The target is a DUF3006 domain-containing protein from Bacillaceae, possibly a single domain of it.

Target sequence: MRILGCIDRIVDQQNAVIVIEQLKKEITVPILSLPQGSKEGSWLTFELTNQKAGNFKLQSEITFEKNKVIEEKLDQLRAKRTTSKFQRNTN

Starting sequence of the 87-residue minibinder: QEEIYEKVIRLEPGSGPDPGESFATRFYRFLAMNDLTDLNAPFKEASIEIRTPSGIERFEGSFSAEDVLRALLRAPRPEEAIIRLRR

The site pairs a helical face of the target, carrying Ile70, Leu74 and Leu77 among charged neighbours, with a strand and loop surface around Cys6, Asp8, Val19 and Glu40. The binder meets it mainly through two helices. All structures and effects described here are computational predictions, not measurements. Each candidate carries substitutions in the parent, meaning the best binder so far.

The first candidate is p.Arg26Glu, in helix 1, where the arginine forms a salt bridge with target Glu40. It is flagged as probably much looser than the parent. No reliable bound arrangement emerges. A likely cause is that an attraction becomes a repulsion between neighbouring carboxylates.

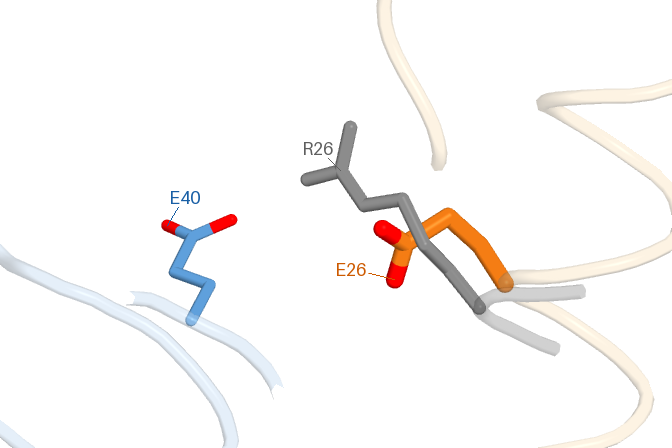
Binder p.Arg26Glu beside target Glu40, with the old side chain gray, the new one orange and the target blue. Only one of the repeated predictions is pictured each time, with dashes for its possible hydrogen bonds; the text goes by what most predictions agree on, which may be fewer bonds.

In helix 2, p.Leu69Thr replaces a leucine resting on target Leu77. This variant's engagement with the target likely fades. Threonine still reaches that residue, but its shorter, partly polar side chain probably covers the hydrophobic surface less well.

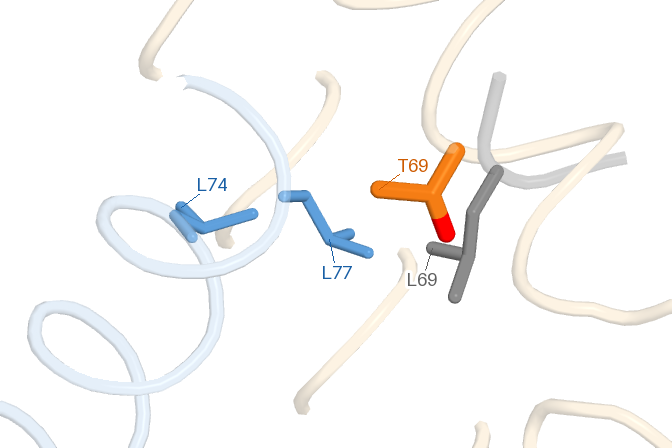
Binder p.Leu69Thr with target Leu74 and Leu77.

Next come p.Ser15Glu, p.Thr25Ile and p.Arg70Glu. Binder Ser15, in a loop, has no steady partner; Thr25, in helix 1, touches target Ile70 and hydrogen-bonds to target Glu71; Arg70, in helix 2, bonds to the backbone of target Leu77. The change is predicted to hurt binding. Binder Glu15 stays free, Ile25 contacts target Ile70 and Leu74, and Glu70 pairs with target Arg81. Lost hydrogen bonds may outweigh these additions.

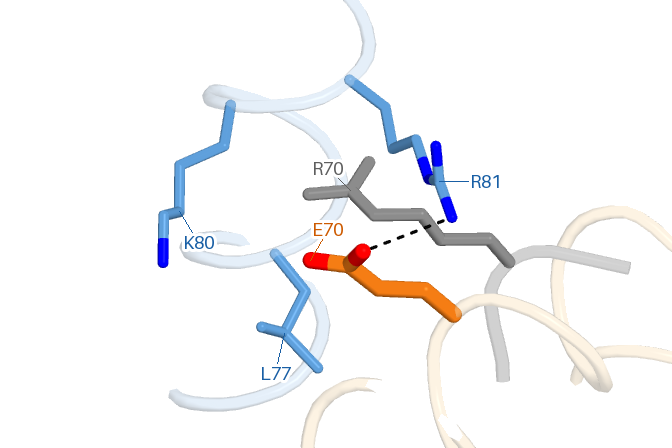
Binder p.Arg70Glu with target Leu77, Lys80 and Arg81.

Another candidate combines p.Glu21Leu and p.Arg26Ile in helix 1 with p.Leu73Tyr in helix 2. The glutamate hydrogen-bonds to target Asn67, the arginine pairs with target Glu40, and the leucine lies against target Leu77 and Arg78. This variant of the parent is a much weaker predicted binder. It cannot be placed with confidence. Losing binder Arg26 may again contribute, though that effect is not isolated.

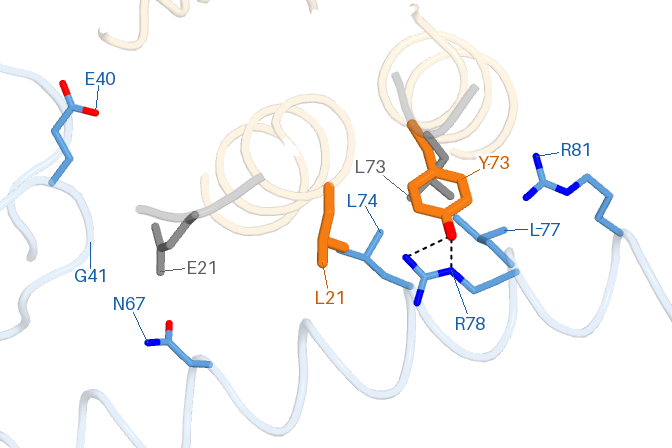
Binder p.Leu73Tyr and p.Glu21Leu with target Asn67, Leu74, Leu77 and Arg78.

The next set is p.Tyr28Trp, p.Arg29Tyr and p.Arg74Glu. In binder helix 1, Tyr28 contacts target Ile70 and Lys73, while Arg29 touches target Gly41 and hydrogen-bonds to target Asn67; binder Arg74, in helix 2, has no stable partner. The modelled hold on the target is much weaker. The tryptophan keeps the same neighbours, the new tyrosine meets target Cys6, Trp43 and Ile70, and the glutamate stays free. The binder shifts and loses a backbone hydrogen bond at target Asp8, perhaps to accommodate the aromatic bulk.

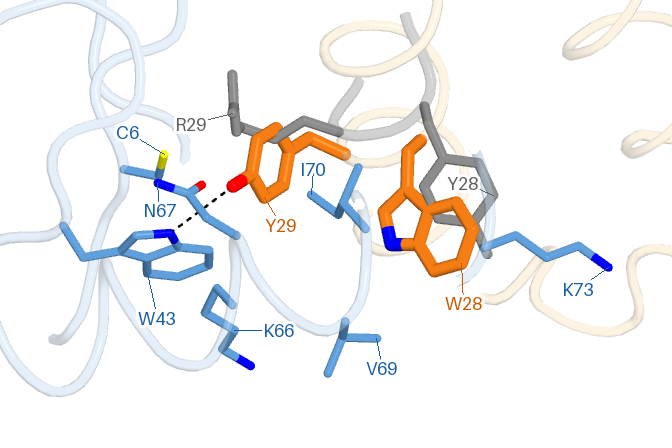
Binder p.Arg29Tyr and p.Tyr28Trp with target Cys6, Trp43, Ile70 and Lys73.

On its own, p.Arg29Lys changes that same arginine beside target Gly41 and Asn67. It is flagged as probably far looser than the parent. Lysine keeps the hydrogen bond but leans on target Ile70 instead of Gly41. Positive charge alone thus seems insufficient, and side-chain shape may matter more.

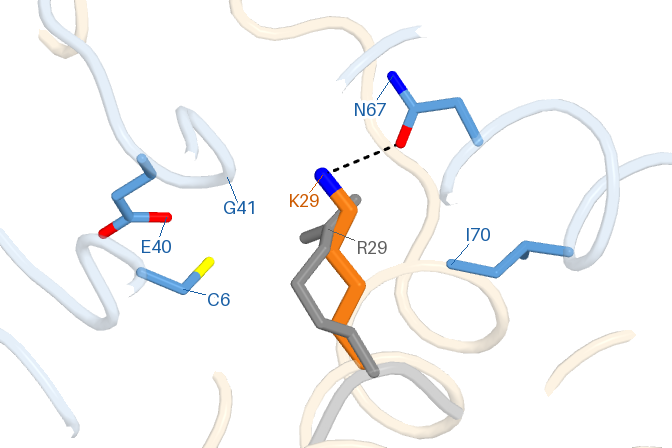
Binder p.Arg29Lys with target Gly41, Asn67 and Ile70.

With p.Leu69Met, the leucine against target Leu77 changes again. Engagement likely intensifies, and this becomes the parent. Methionine keeps the contact, and its longer, flexible chain may let the binder settle differently. In the shifted arrangement, binder Lys7 trades target Asp8 for target Glu26, and binder Glu21 reaches target Leu74.

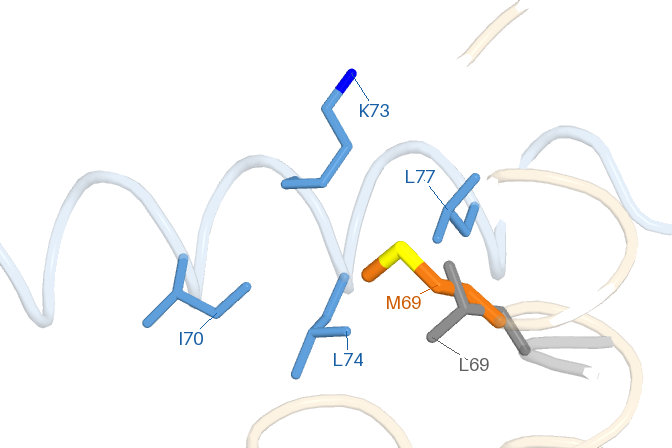
Binder p.Leu69Met with target Ile70, Lys73, Leu74 and Leu77.

The pair p.Glu21Arg and p.Phe59Tyr follows. Binder Glu21 now touches target Leu74 and pairs with target Arg78, while binder Phe59, in strand 3, has no lasting contact. The change is predicted to help binding, and both substitutions carry forward. The arginine forms a salt bridge with target Asp75, bonds to the backbone of target Glu71, and lies along target Leu74 and Arg78 despite the latter's like charge. The tyrosine meets target Phe86 and Gln87. Either could supply the gain.

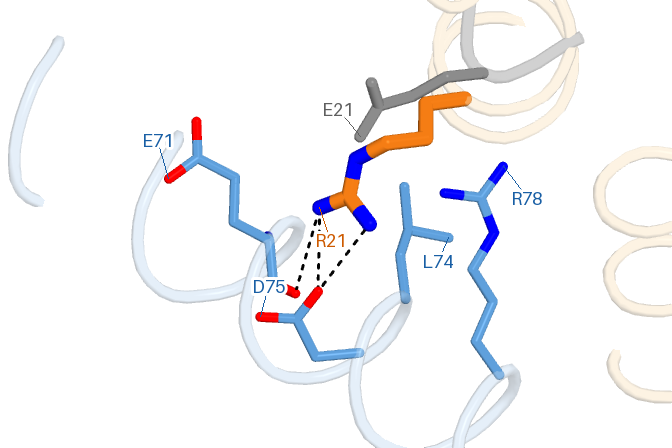
Binder p.Glu21Arg with target Glu71, Leu74, Asp75 and Arg78.

In strand 3, p.Ile56Glu replaces an isoleucine touching target Asn91. The variant is expected to bind about as well as the parent, which stays. Glutamate only grazes target Asn89, Thr90 and Asn91, suggesting that this contact with the chain's end contributes little.

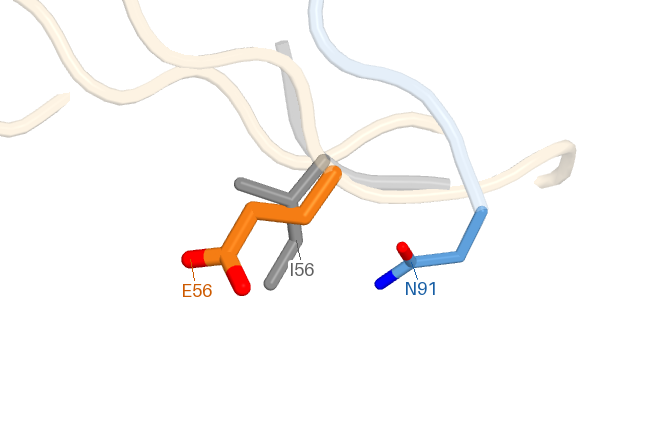
Binder p.Ile56Glu with target Asn91.

The substitutions p.Arg21Trp and p.Ala71Tyr alter the arginine bonded to target Glu71 and Asp75 and a helix 2 alanine touching target Phe86. The computed hold is essentially unchanged, and the parent stays. Tryptophan spreads over target Glu71, Leu74, Asp75 and Arg78, while tyrosine finds no steady partner and contacts with target Phe86 disappear. Broad packing may compensate for the lost polar bonds.

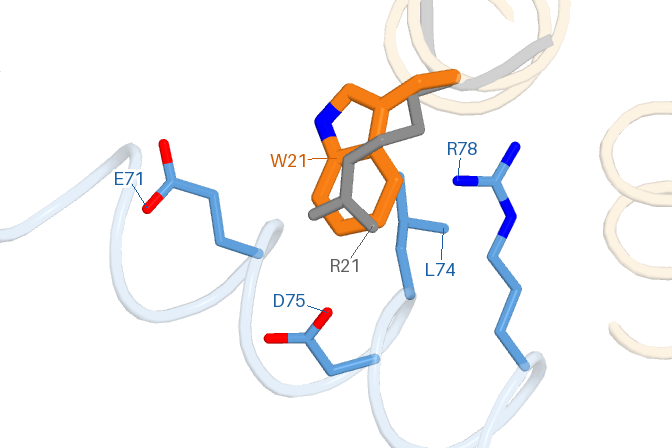
Binder p.Arg21Trp with target Glu71, Leu74, Asp75 and Arg78.

Next, p.Ala24Val and p.Ile48Leu change a helix 1 alanine on target Leu74 and a strand 2 isoleucine without a target partner. The candidate is flagged as probably indistinguishable from the parent and is not kept. Valine keeps the contact and leucine makes none, while binder Arg21 loses its bonds to target Glu71 and Asp75. Any added packing may be offset by that loss.

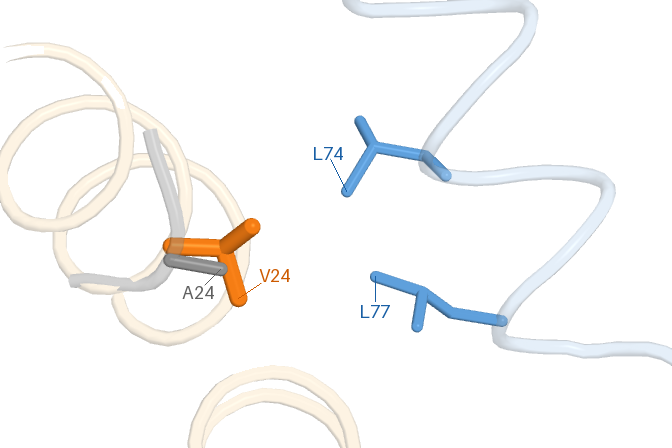
Binder p.Ala24Val with target Leu74 and Leu77.

The following candidate carries p.Tyr28Ile and p.Ala32Arg in helix 1 and p.Leu39Tyr in a loop. The old tyrosine rests on target Ile70, the alanine brushes target Glu21 and Lys24, and the leucine grazes target Lys73. The change is predicted to help binding, and all three enter the parent. Isoleucine spans target Ile70 and Leu74, arginine forms a salt bridge with target Glu21, and the new tyrosine remains marginal. Better hydrophobic fit and the added charge pair are both plausible causes.

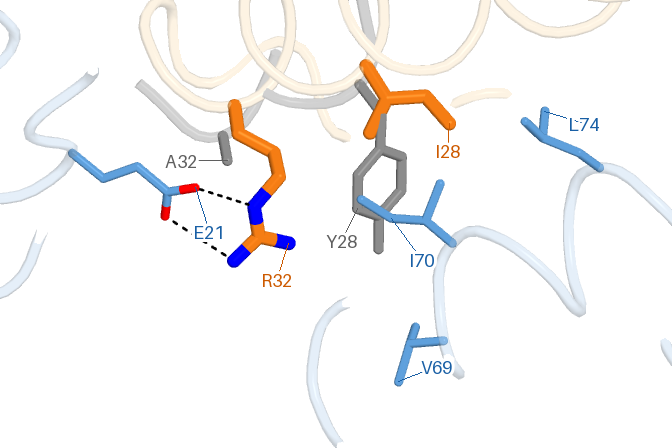
Binder p.Tyr28Ile and p.Ala32Arg with target Glu21, Ile70 and Leu74.

Then come p.Arg29Val, p.Pro42Asp and p.Leu73Tyr. The arginine now touches target Cys6 and pairs with target Asp8, the loop proline has no target partner, and the leucine contacts target Leu74 and Arg78. This variant is a far weaker predicted binder than the parent. Valine touches target Val19, aspartate pairs with target Lys85, and tyrosine adds a hydrogen bond to target Arg78. These gains may not repay the lost salt bridges from binder Arg29 to target Asp8 and from binder Asp18 to target Arg78.

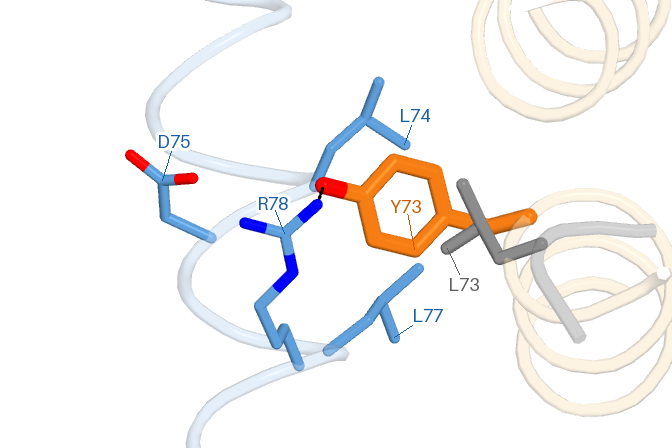
Binder p.Leu73Tyr with target Leu74, Asp75, Leu77 and Arg78.

Another combination is p.Ile28Leu, p.Arg29Met and p.Glu66Asp. The isoleucine covers target Ile70 and Leu74, the arginine meets target Cys6 and Asp8, and the helix 2 glutamate pairs with target Lys73. The modelled hold is about the same, so the parent stays. Leucine contacts target Ile70 and Lys73, methionine lies on target Val19 and Glu21, and aspartate preserves its predecessor's salt bridge. Methionine's long chain, with contacts gained elsewhere, may make up for the missing arginine.

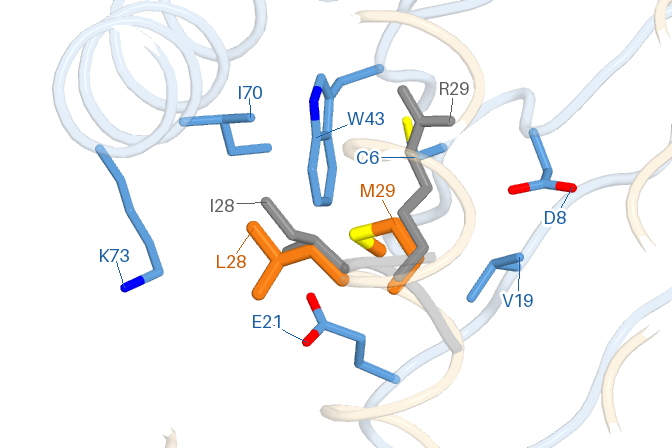
Binder p.Arg29Met and p.Ile28Leu with target Asp8, Val19, Glu21, Ile70 and Lys73.

The set p.Ala24Arg, p.Asp67Glu and p.Met69Leu changes the alanine on target Leu74, a helix 2 aspartate skimming target Lys85, and the methionine on target Leu77. It is flagged as probably much looser than the parent. Arginine and leucine retain those partners, glutamate has none, and the binder shifts, losing contact with target Val11 and a salt bridge to target Arg78. Undoing the earlier methionine gain and crowding binder position 24 could both contribute.

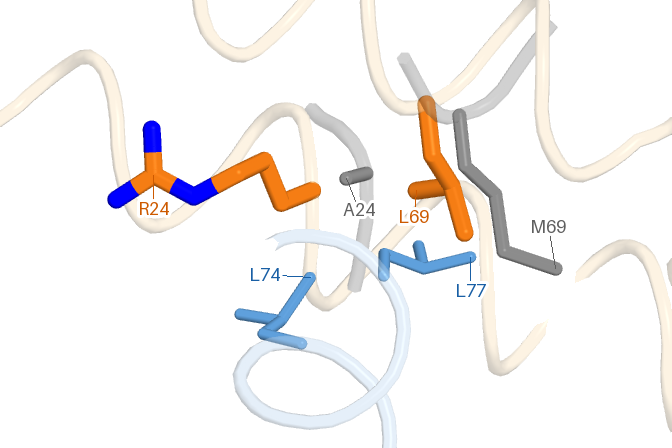
Binder p.Met69Leu and p.Ala24Arg with target Leu74 and Leu77.

Next are p.Arg32Lys, p.Pro42Met and p.Arg70Gly. Binder Arg32 pairs with target Glu21, the proline is unengaged, and binder Arg70 rests on target Leu77. Engagement likely remains steady, and the parent is retained. Lysine touches target Glu21 without the salt bridge, and its backbone bonds to target Lys24. Neither methionine nor glycine makes a lasting contact, so the side chain at binder position 70 appears dispensable here.

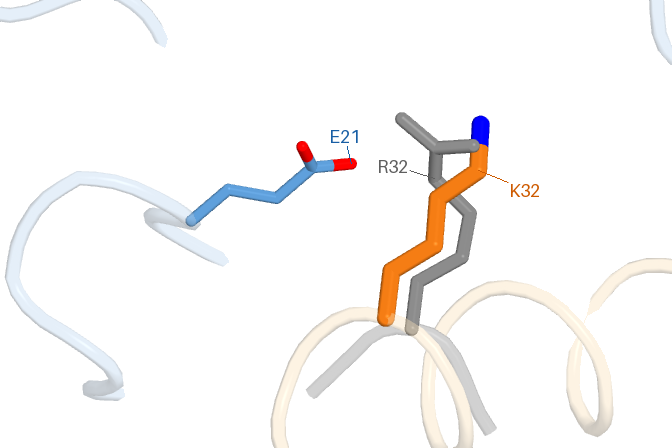
Binder p.Arg32Lys with target Glu21.

In helix 1, p.Ser22Ile and p.Arg32Gln replace a serine hydrogen-bonded to target Glu40 and the arginine paired with target Glu21. The change is predicted to hurt binding greatly. Isoleucine finds no partner, glutamine turns to target Lys66 and Ile70, and binder Arg29 leaves target Asp8. Losing these polar anchors probably matters, though the two substitutions cannot be separated.

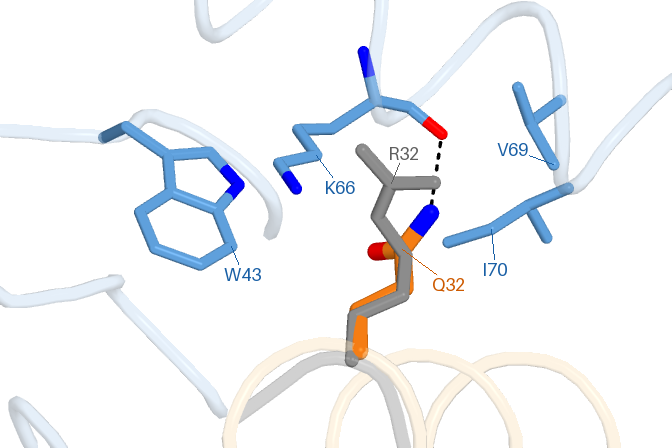
Binder p.Arg32Gln, with the old binder overlaid on the new pose, beside target Trp43, Lys66, Val69 and Ile70.

The pair p.Glu60Ser and p.Arg70Gln alters an unengaged strand 3 glutamate and the arginine on target Leu77. The variant is expected to be about as effective as the parent and is not adopted. Serine stays free, while glutamine keeps the packing and bonds to the backbone of target Leu77. Binder position 70 again seems not to need its positive charge.

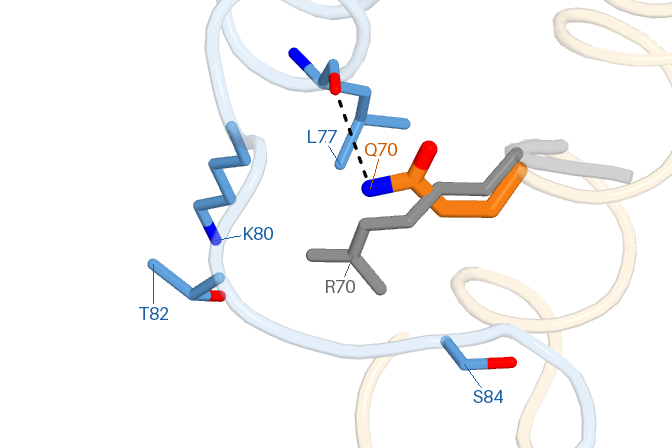
Binder p.Arg70Gln with target Leu77, Lys80, Thr82 and Ser84.

The substitutions p.Asp18Pro, p.Ala24Gln and p.Arg29His replace a loop aspartate paired with target Arg78, the alanine on target Leu74, and the arginine paired with target Asp8. The computed hold is far weaker. Proline has no steady contact, glutamine stays on target Leu74, and histidine touches only target Cys6. Binder Arg21 also loses target Leu74 and Asp75. The combined loss of salt bridges is a likely explanation.

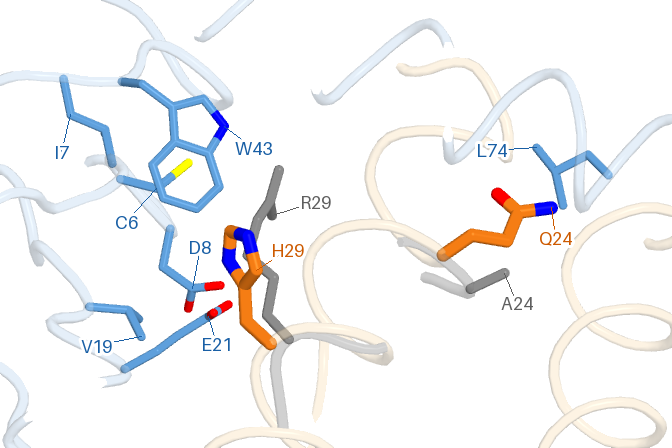
Binder p.Arg29His and p.Ala24Gln with target Cys6, Asp8, Val19 and Leu74.

The best design overall carries p.Glu21Arg, p.Tyr28Ile, p.Ala32Arg, p.Leu39Tyr, p.Phe59Tyr and p.Leu69Met. It is predicted to bind far better than the start, with a confidently modelled interface.

Final sequence: QEEIYEKVIRLEPGSGPDPGRSFATRFIRFLRMNDLTDYNAPFKEASIEIRTPSGIERYEGSFSAEDVMRALLRAPRPEEAIIRLRR

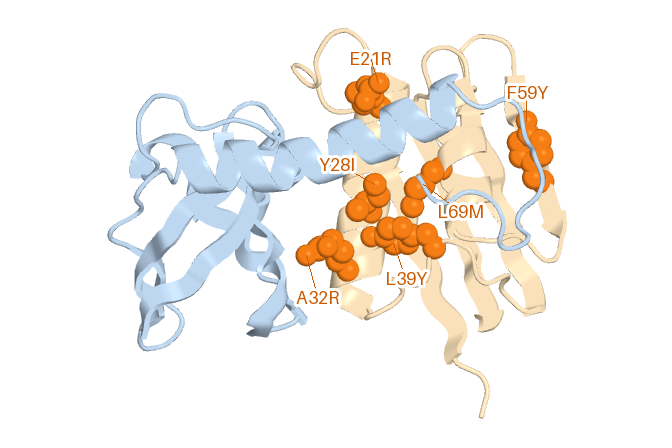
The whole final complex, with the target pale blue, the binder pale orange and side chains that differ from the start as orange spheres.

The predictions favor hydrophobic cover for target Ile70, Leu74 and Leu77, supplied by binder Ala24, Thr25, Ile28, Met69 and Leu73. Methionine at 69 is the only improvement isolated by a single substitution. Valine at binder position 24 and leucine at 28 appear tolerated.

Around that patch, the predictions favor complementary polar groups: binder Arg21 with target Glu71 and Asp75, binder Arg26 and Arg29 with target Asp8, binder Arg32 with target Glu21, binder Ser22 with target Glu40, and binder Asp18 and Glu66 with target Arg78 and Lys73, respectively. In the combinations tried, the binder also accepts tryptophan at 21, methionine at 29, lysine at 32, aspartate at 66, and glycine or glutamine at 70.

The clearest things to avoid, each tested alone in the starting binder, are glutamate at 26, lysine at 29 and threonine at 69. Long polar side chains at 24, rings or valine at 29, tyrosine at 73, and isoleucine at 22 with glutamine at 32 occur only in combinations predicted to bind much more weakly, so they warrant caution without individual blame.